# Fitting a helical minibinder to a bacterial oxidoreductase

How can a small, acidic protein grip a surface that mixes oily and charged side chains, many of them on loops? It must cover the oily patches without burying unpaired charges or distorting its own helices. The target here is a bacterial NAD(P)-dependent oxidoreductase of the SDR family. All structures and binding effects below are predicted by computation, not measured.

Target sequence: MERFRDRVAVVTGAASGIGLALAERFAAEGMKVVMADIETAALDTAAAAVQAKASTVLAVRVDVSRAEDVERLARETYAAFGAAHLVCNNAGVAVIGAVHEHSLADWQWVMGVNLWGVIHGVRAFVPRMLAGGDEGHIVNTASMAGLTTAPFMSVYDVTKHGVVALSESMYKEFEATGAPIGVSVVCPGLIDTRIMRSSRNRPPELAEEGKPGPMAQAFGQGLADRLARGYAPSEVAEQVLRGIREKRFYVVPAQPEVRQWATVRAQDIIELRNPTSRR

Starting binder: GDDDDDDDDDDEEIREWMMKQLKQMIRILKLAKKKSKDEEDKKVLKLFIEEAEELYEKLKNYDGNDGDFDDLLDEFEDLFDDIFFAFYLFFMMD

Folding the sequences together gives this model.
Amino acid sequence: MERFRDRVAVVTGAASGIGLALAERFAAEGMKVVMADIETAALDTAAAAVQAKASTVLAVRVDVSRAEDVERLARETYAAFGAAHLVCNNAGVAVIGAVHEHSLADWQWVMGVNLWGVIHGVRAFVPRMLAGGDEGHIVNTASMAGLTTAPFMSVYDVTKHGVVALSESMYKEFEATGAPIGVSVVCPGLIDTRIMRSSRNRPPELAEEGKPGPMAQAFGQGLADRLARGYAPSEVAEQVLRGIREKRFYVVPAQPEVRQWATVRAQDIIELRNPTSRR
Amino acid sequence: GDDDDDDDDDDEEIREWMMKQLKQMIRILKLAKKKSKDEEDKKVLKLFIEEAEELYEKLKNYDGNDGDFDDLLDEFEDLFDDIFFAFYLFFMMD
């Protein structure tokens, strides 16, 4: 997709992080943007900010884990704008814990948002996009956790591997059938979210006095060089837009560790090695 | 019931969930600290453990009358993101 002006973008998880950065970036291209999120107050704030940049915005409260909510999102998109050209299934959540100690509720929640939320987006939007006959693009937000694994992240890893597998299968199917829909999977590594979270409207000189948080203390202990390699959500959004223009399936931000870990995993499989762990 | 009653019930469920997550994070951070061979990493892990323990106590002592639950939720989300990011640094990178 090379022309974006006046086309319709739908972004889930749009109130914060990568989703907000995507919505802002598509609005800057002259797109009509549908912003979906479960967090109503954050969504309204984010939508107002995007609208102020001279864009047409529709805000829709959606729990992506619910098929009916995502179906309603598609209906409202088409009622308002008559099309969906770019659909970003981006909503995501995470939990941390030992594999045997994650509750069934943790599994259901993260599976529901990260994997089922993408499935619902595909099921709701792809039939409508095909019926419209226009060129389109599906973007699914995975993670480096979709290309490799870590201890204590099993629920998150499973869901993100599922997103990568679904995206690859969908890309191959659209190619085989000649569907005019491109597919990209976004596999970011480290993302600097502090700019985009609870202090984003507070000037640094007006930060609260007192005990610094772990990230502020980590900066003072030489972790800053590692964090300087993290991408801002706006950098991820820029690379996603470039990937859509170039019809590129794998959108892996220029974080060398993501490609390194994907390579290590592939070599472990090829050489029948036990999974490599970091030390 | 009305929307206010539903919100209070949701807050209690979210509070309990956050406390369970913090217990898991603290235990895993302590394991990572014990196994680490890098003294700078141990210092960062200690700071995360201390902050997670402080937030756990705030949530344990939350009574609905004295504090803004949204502030506690924001604090949890910030800490969770920091710890999730740190897991990339301690378990994925080198």
């Amino acid at each position: 997709m090379e022309r974006f002006r006046d086309r319709v973008a739908v972004v889930t998880g749009a109130a914060s992080g990568i989703g907000l950065a995507l919505a802002e970036r598509f609005a800057a291209e002259g797109m009509k943007v549908v912003m979906a999120d479960i967090e109503t107050a954050a969504l309204d704030t984010a939508a107002a900010a995007v609208q102020a940049k001279a864009s047409t915005v529709l805000a829709v409260r959606v729990d992506v884990s619910r098929a009916e909510d995502v179906e309603r999102l598609a209906r409202e998109t088409y009622a308002a704008f008559g099309a969906a050209h770019l659909v970003c299934n981006n909503a995501g959540v995470a939990v941390i814990g030992a594999v045997h100690e994650h509750s069934l509720a943790d599994w259901q929640w993260v599976m529901g948002v990260n994997l089922w939320g993408v499935i619902h987006g595909v099921r709701a939007f792809v039939p409508r996009m095909l019926a419209g006959g226009d060129e389109g693009h599906i973007v699914n937000t995975a993670s480096m956790a979709g290309l490799t694994t870590a201890p204590f992240m099993s629920v998150y890893d499973v869901t993100k591997h599922g997103v990568v597998a679904l995206s690859e299968s969908m890309y191959k199917e659209f190619e085989a059938t000649g569907a005019p829909i491109g597919v990209s999977v976004v596999c970011p590594g480290l993302i600097d979210t502090r700019i985009m979270r609870s202090s984003r409207n507070r000037p640094p000189e007006l930060a609260e006095e007192g005990k610094p948080g772990p990230m502020a203390q980590a900066f003072g202990q030489g972790l800053a060089d590692r964090l300087a390699r993290g991408y801002a959500p706006s950098e991820v959004a820029e690379q996603v837009l470039r990937g859509i223009r170039e019809k590129r399936f794998y959108v892996v931000p220029a974080q060398p560790e993501v490609r390194q870990w994907a390579t290590v995993r592939a070599q472990d499989i090829i050489e029948l090695r036990n999974p490599t762990s970091r030390r | 019931g009305d929307d206010d009653d539903d919100d209070d019930d949701d807050d209690e469920e979210i509070r309990e969930w956050m406390m369970k997550q913090l217990k898991q994070m603290i235990r895993i951070l302590k394991l990572a600290k014990k196994k680490s061979k890098d003294e700078e990493d141990k210092k960062v892990l200690k700071l995360f453990i201390e902050e997670a323990e402080e937030l756990y106590e705030k949530l344990k002592n939350y009574d609905g009358n004295d504090g803004d639950f949204d502030d506690l939720l924001d604090e949890f989300e910030d800490l969770f993101d920091d710890i999730f990011f740190a897991f990339y640094l301690f378990f994925m990178m080198d």

The 94-residue binder presents three helices. Helix 1 runs past the target's Val95 to Trp109, helix 2 meets the stretch around its Pro214, and helix 3 lays aromatic side chains against its Ile96, Met153 and Leu190. Each variant is built on and compared with the template, the best design so far. All mutations are in the binder.

## Helix 3 and its neighbours

What does L79P do in helix 3? The modelled interaction gets weaker. Leu79 only grazes the target's Pro214, yet the variant has no reliable docked position. Proline lacks a backbone amide hydrogen and may disturb the helix.

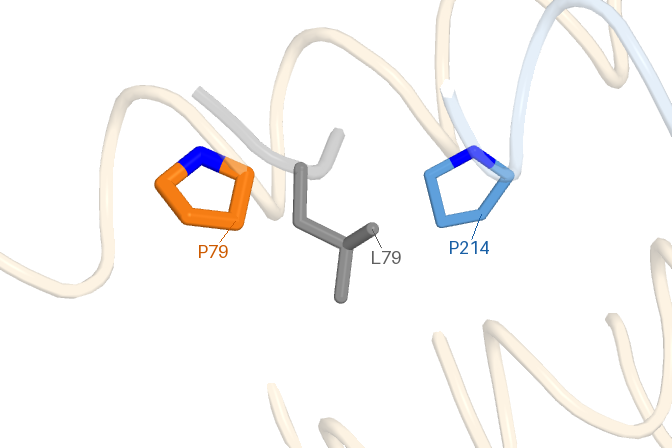
L79P beside target Pro214, with the old side chain gray, the new one orange and target residues blue. Each close-up shows one of several predicted models, with close polar atoms joined by dashes; the discussion ignores those that don't recur across predictions.

How does Q21L/E50L/L79Y fare, with one mutation per helix? It is disfavored by the calculation, which cannot place it with confidence. In the template, Gln21 rests on the target's Val95, Glu50 has no lasting contact and Leu79 is marginal. Tyrosine is no helix breaker like proline, so either position 79 matters in another way or the other mutations are responsible.

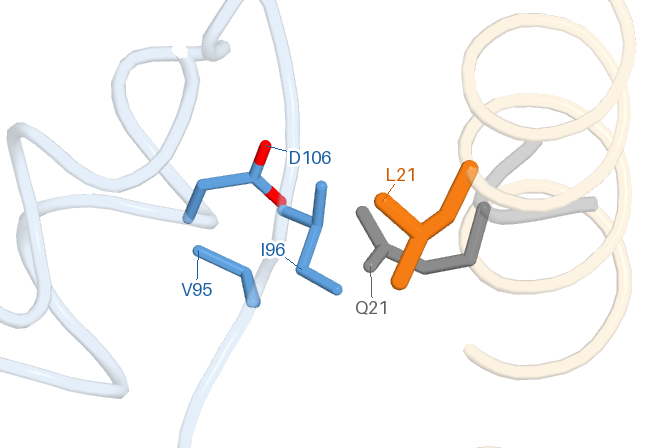
Q21L with target Val95, Ile96 and Asp106.

What about V44I in helix 2? The modelled interaction is essentially unchanged. Val44 touches the target's Ala218 and Leu223, while the larger isoleucine keeps only Leu223. Either branched, oily side chain seems adequate.

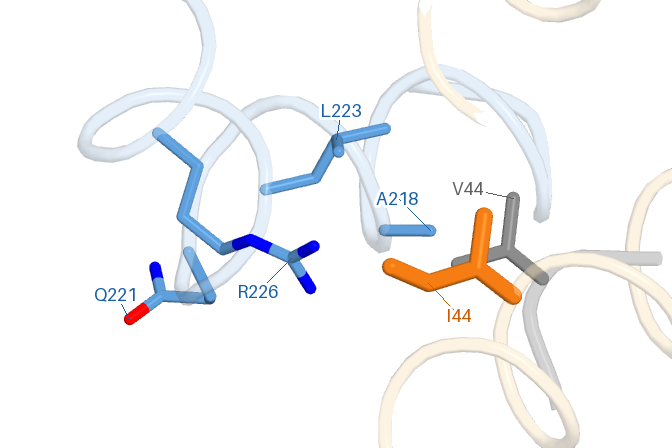
V44I with target Ala218, Gln221, Leu223 and Arg226.

How does Q21R/F84Y/F91Y compare? The modelled interaction weakens, and the binding arrangement becomes uncertain. Phe84 normally nestles among the target's Ala94, Ile96, Met153 and Tyr156, where an added hydroxyl could be costly to bury. But helix 1 also gains a charge beside the target's Val95, and Phe91 changes beside its Pro151 and Phe152, so the cause is unresolved.

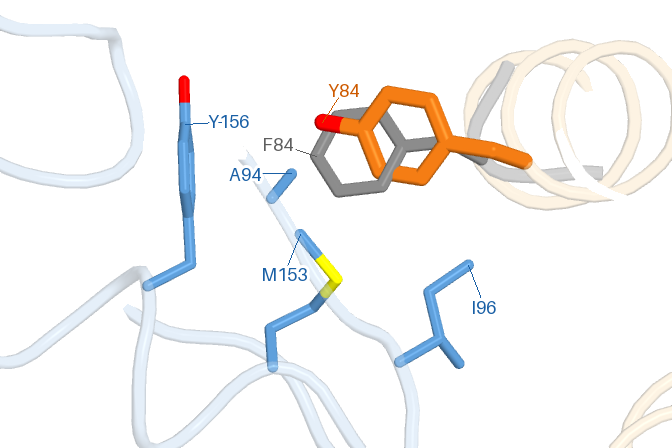
F84Y with target Ala94, Ile96, Met153 and Tyr156.

## Charged edges and the end of helix 3

What follows from I28V/D78W/D82S? The calculation rates it level with the template. Asp78 and Asp82 give up salt bridges to the target's Arg197 and Arg194. Trp78 lies against its Arg202 instead, and Ser82 skims its Phe219. In helix 1, Val28 keeps the target's Gly97 and Phe152 but loses Ile96. The bridges appear dispensable, or else new packing by the binder's Phe48 and Met92 offsets their loss.

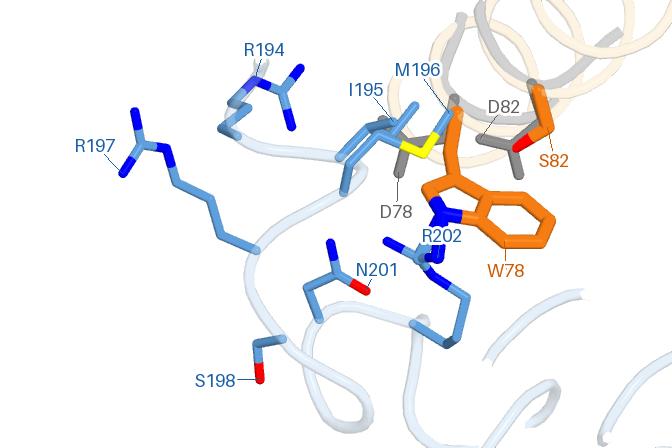
D78W/D82S with target Arg194, Arg197 and Arg202.

And D41E/D78S/L89P/D94E? The modelled interaction holds roughly steady, although the binder shifts. Glu41 and Ser78 lose the salt bridges to the target's Arg226 and Arg197, and terminal residue 94 stays peripheral. Position 89 moves from the target's Leu223 and Arg226 to its Met144 and Leu190. Proline may be easier to accommodate this near the end of helix 3.

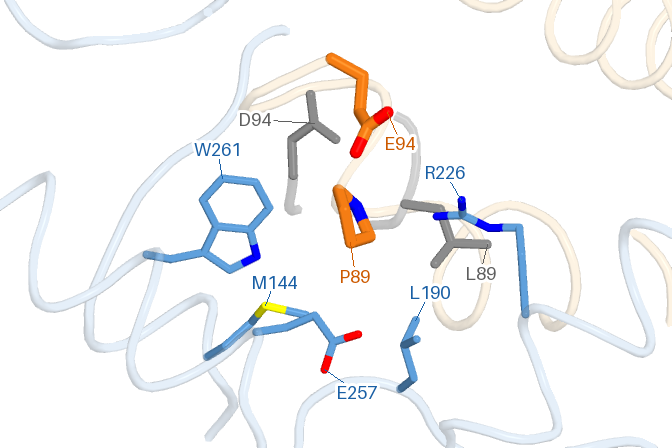
L89P/D94E with target Met144, Leu190 and Trp261, the old binder laid onto the new pose.

Where does L31R/E51Y/D81M/M93D lead? To a weaker modelled interaction, with no dependable placement. Charges replace Leu31 and Met93, which cover the target's oily Phe152 and Leu190. Asp81 can no longer pair with the target's Arg197, and Glu51 changes beside its Pro214. Putting charge against nonpolar surface is a plausible cause, though untested alone.

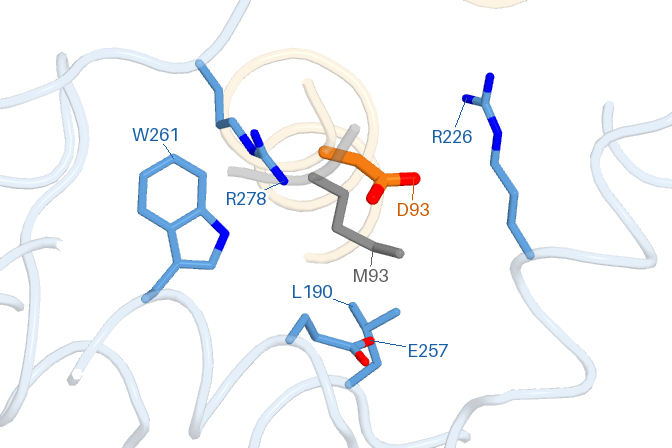
M93D with target Leu190, Glu257 and Trp261, the variant laid onto the earlier design's pose.

What happens with E51Y/E54I/F85M/F90Y? The calculation shows no clear preference. Tyr51 still meets the target's Pro214, making it a less likely culprit in the previous variant. Ile54 drops the salt bridge to the target's Lys211, and Tyr90 finds no regular partner. Met85 keeps the target's Leu190 but lets go of Met215 and Leu227, while helix 2 picks up packing on its Ala218 and Phe219. Gains and losses may cancel.

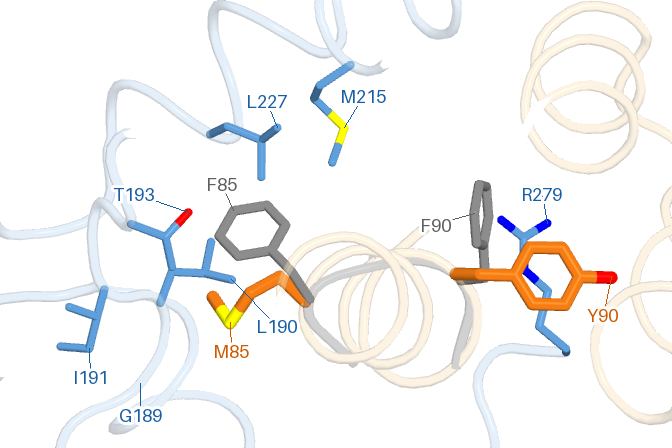
F85M/F90Y with target Leu190, Met215, Leu227 and Arg279.

What does F91Y do alone? The modelled interaction stays about the same. The binder shifts, and the ring keeps the target's Pro151 while leaving Phe152. This hydroxyl is therefore unlikely to explain the earlier Q21R/F84Y/F91Y result by itself.

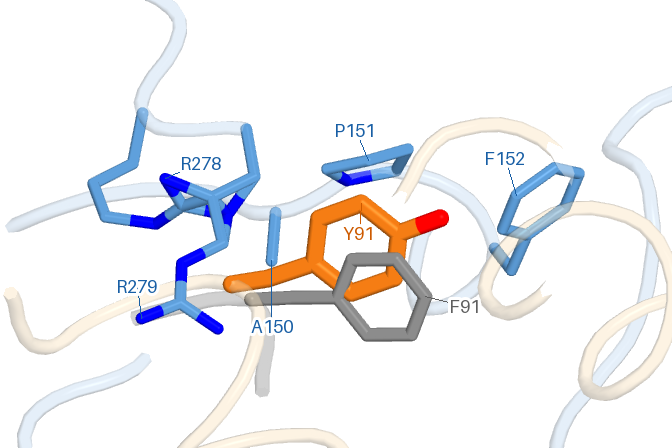
F91Y with target Ala150, Pro151 and Phe152.

## Along helices 2 and 3

How does E51A in helix 2 turn out? It is neither favored nor disfavored by the calculation. Alanine no longer reaches the target's Pro214, and the binder moves, suggesting that this contact contributes little.

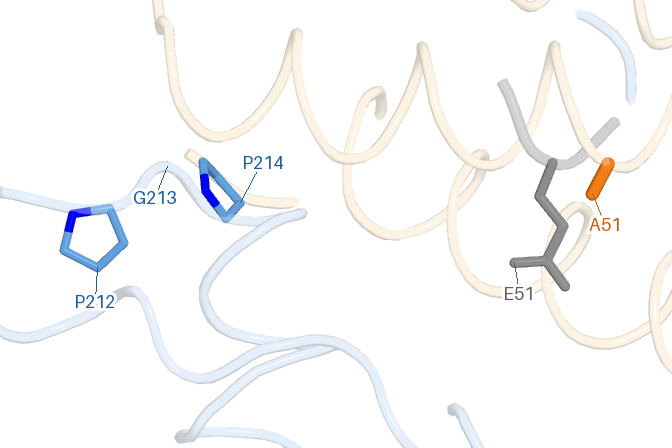
E51A with target Pro212, Gly213 and Pro214.

What is the effect of Q21Y/D82V/F84V/F91Y? The modelled interaction gets weaker, and no convincing complex emerges. Val82 cannot form aspartate's bridge to the target's Arg194, but that loss was tolerated before, as was Tyr91. Suspicion falls on Tyr21, or on Val84, which could underfill the space by the target's Ile96 and Met153. Valine also suits helices poorly. Positions 21 and 84 again change together, so neither can be singled out.

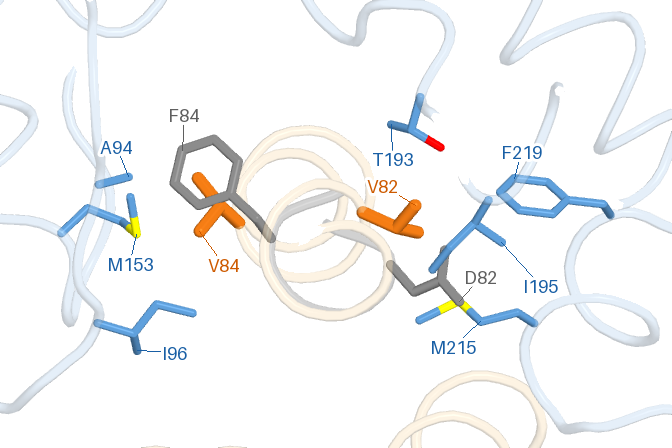
D82V/F84V with target Ala94, Ile96, Met153 and Met215.

What about L47F in helix 2? The modelled interaction hardly changes. Leucine leans on the target's Gln217, whereas phenylalanine only brushes Met215. The extra bulk apparently finds no pocket to fill.

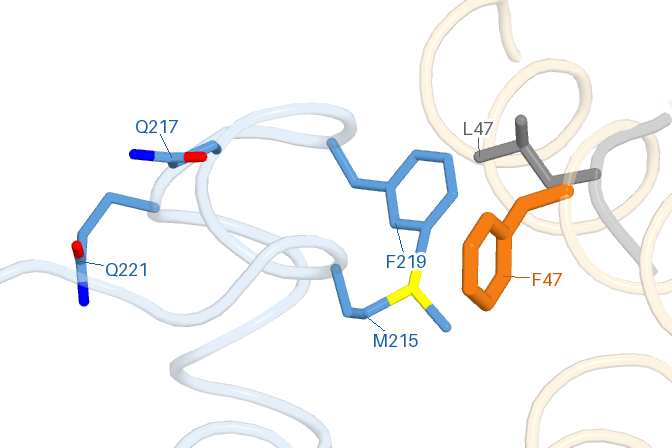
L47F with target Met215, Gln217 and Phe219.

## Helix 1 and the turn into helix 2

How does A32M in helix 1 fare? The modelled interaction gets stronger, and this variant becomes the template. Neither side chain touches the target consistently, so direct contact does not explain it. The binder repositions: Met25 meets the target's Ile96, Phe48 meets its Phe219, and the backbone of Phe90 hydrogen-bonds to its Arg279. Some contacts go, including the binder's Asp41 bridge to target Arg226. Methionine may act by changing how the helices sit together.

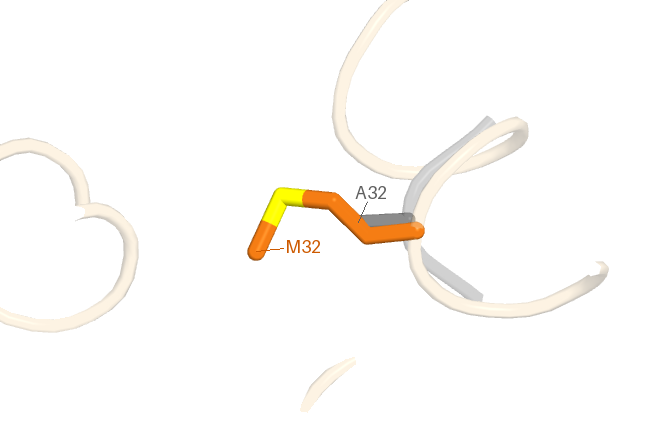
A32M, with no target residue close enough to be drawn.

What does Q24H/I28A/F85M do on this template? It is favored by the calculation, and all three mutations carry forward. His24 lies against the target's Glu101, where glutamine made a hydrogen bond. Ala28 retains the target's Phe152 but releases Gly97, and Met85 trades its Leu190 and Arg226 for Met215 and Leu227. As the binder shifts, Met32 reaches the target's Phe152, while Trp17 loses its hydrogen bond to target Asp106. A smaller residue 28 and a flexible residue 85 may ease the fit, but F85M also appeared in a neutral variant and cannot claim the credit alone.

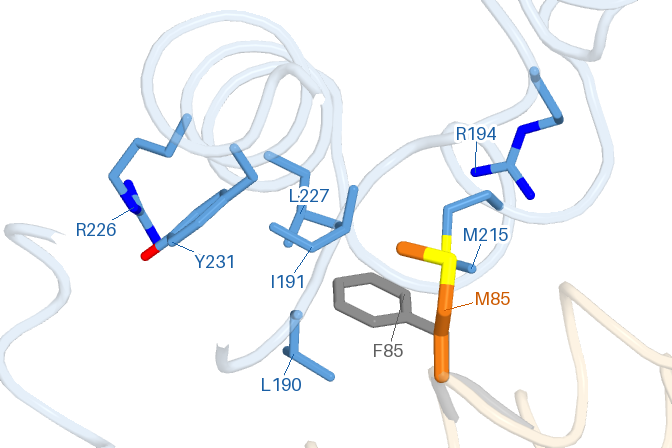
F85M with target Leu190, Met215, Arg226 and Leu227.

What comes of K35L/E40N/L45I/F48L? The modelled interaction strengthens, making this the new template. None of the replaced residues had a persistent target contact in the preceding template. With the binder repositioned, Asn40 meets the target's Pro212 and Ala216, Ile45 its Met215, and Leu48 its Phe219, while Leu35 stays out of contact. The binder's Met32 moves to target Met215, Asp38 hydrogen-bonds to the backbone of target Gly213, and Trp17 regains target Asp106. Better coverage of this largely nonpolar loop and helix probably outweighs Asp81's lost bridge to target Arg197, though no mutation is isolated.

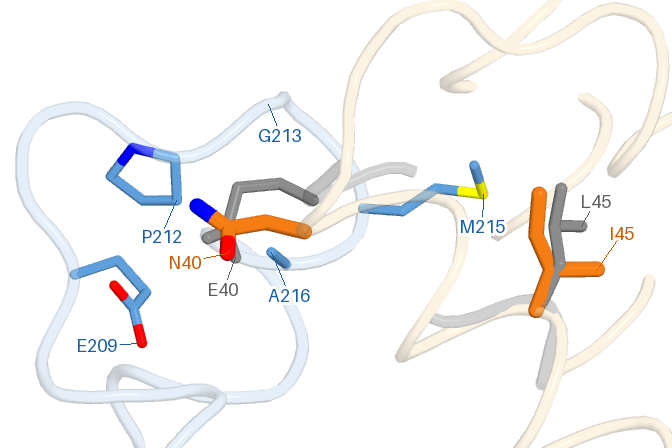
E40N/L45I with target Pro212, Gly213, Met215 and Ala216, the old binder laid onto the new pose.

## What this target wants

The best design carries Q24H/I28A/A32M/K35L/E40N/L45I/F48L/F85M. Its modelled interaction is far stronger than the starting binder's, and its interface is predicted with confidence.

Final binder: GDDDDDDDDDDEEIREWMMKQLKHMIRALKLMKKLSKDENDKKVIKLLIEEAEELYEKLKNYDGNDGDFDDLLDEFEDLFDDIFMAFYLFFMMD

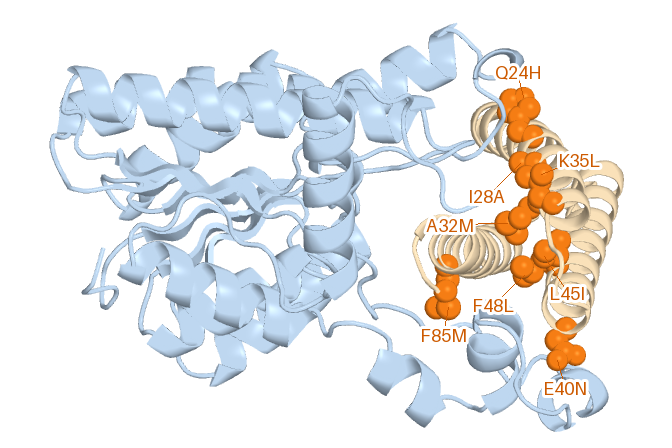
The final complex, with the target pale blue, the binder pale orange and side chains that differ from the start as orange spheres.

The predictions favor an aromatic face on binder helix 3. Phe80, Phe84, Phe87 and Phe91 cover the target's Ala94 to Ile96 and Pro151 to Met153. The binder's Tyr88 hydrogen-bonds to target Glu257 and the Leu190 backbone, and its Met92 lies against target Met144 and Trp261.

They also favor aliphatic side chains at binder positions 32, 44, 45, 48, 85 and 89, around the target's Met215 and Phe219. A small Ala28 alongside Leu31 suits the target's Phe152.

Polar partners line the edges. The binder's Trp17 and Gln21 meet target Asp106, and its His24 and Arg27 meet target Glu101. Acidic binder residues 51, 78 and 82 face the target's Arg197, Arg200 and Arg202, although these positions tolerated substitution in the starting design.

The calculations argue against proline at binder position 79. More tentatively, since the evidence comes from combined mutations, they discourage replacing Gln21 or Phe84, or placing charges at positions 31 and 93.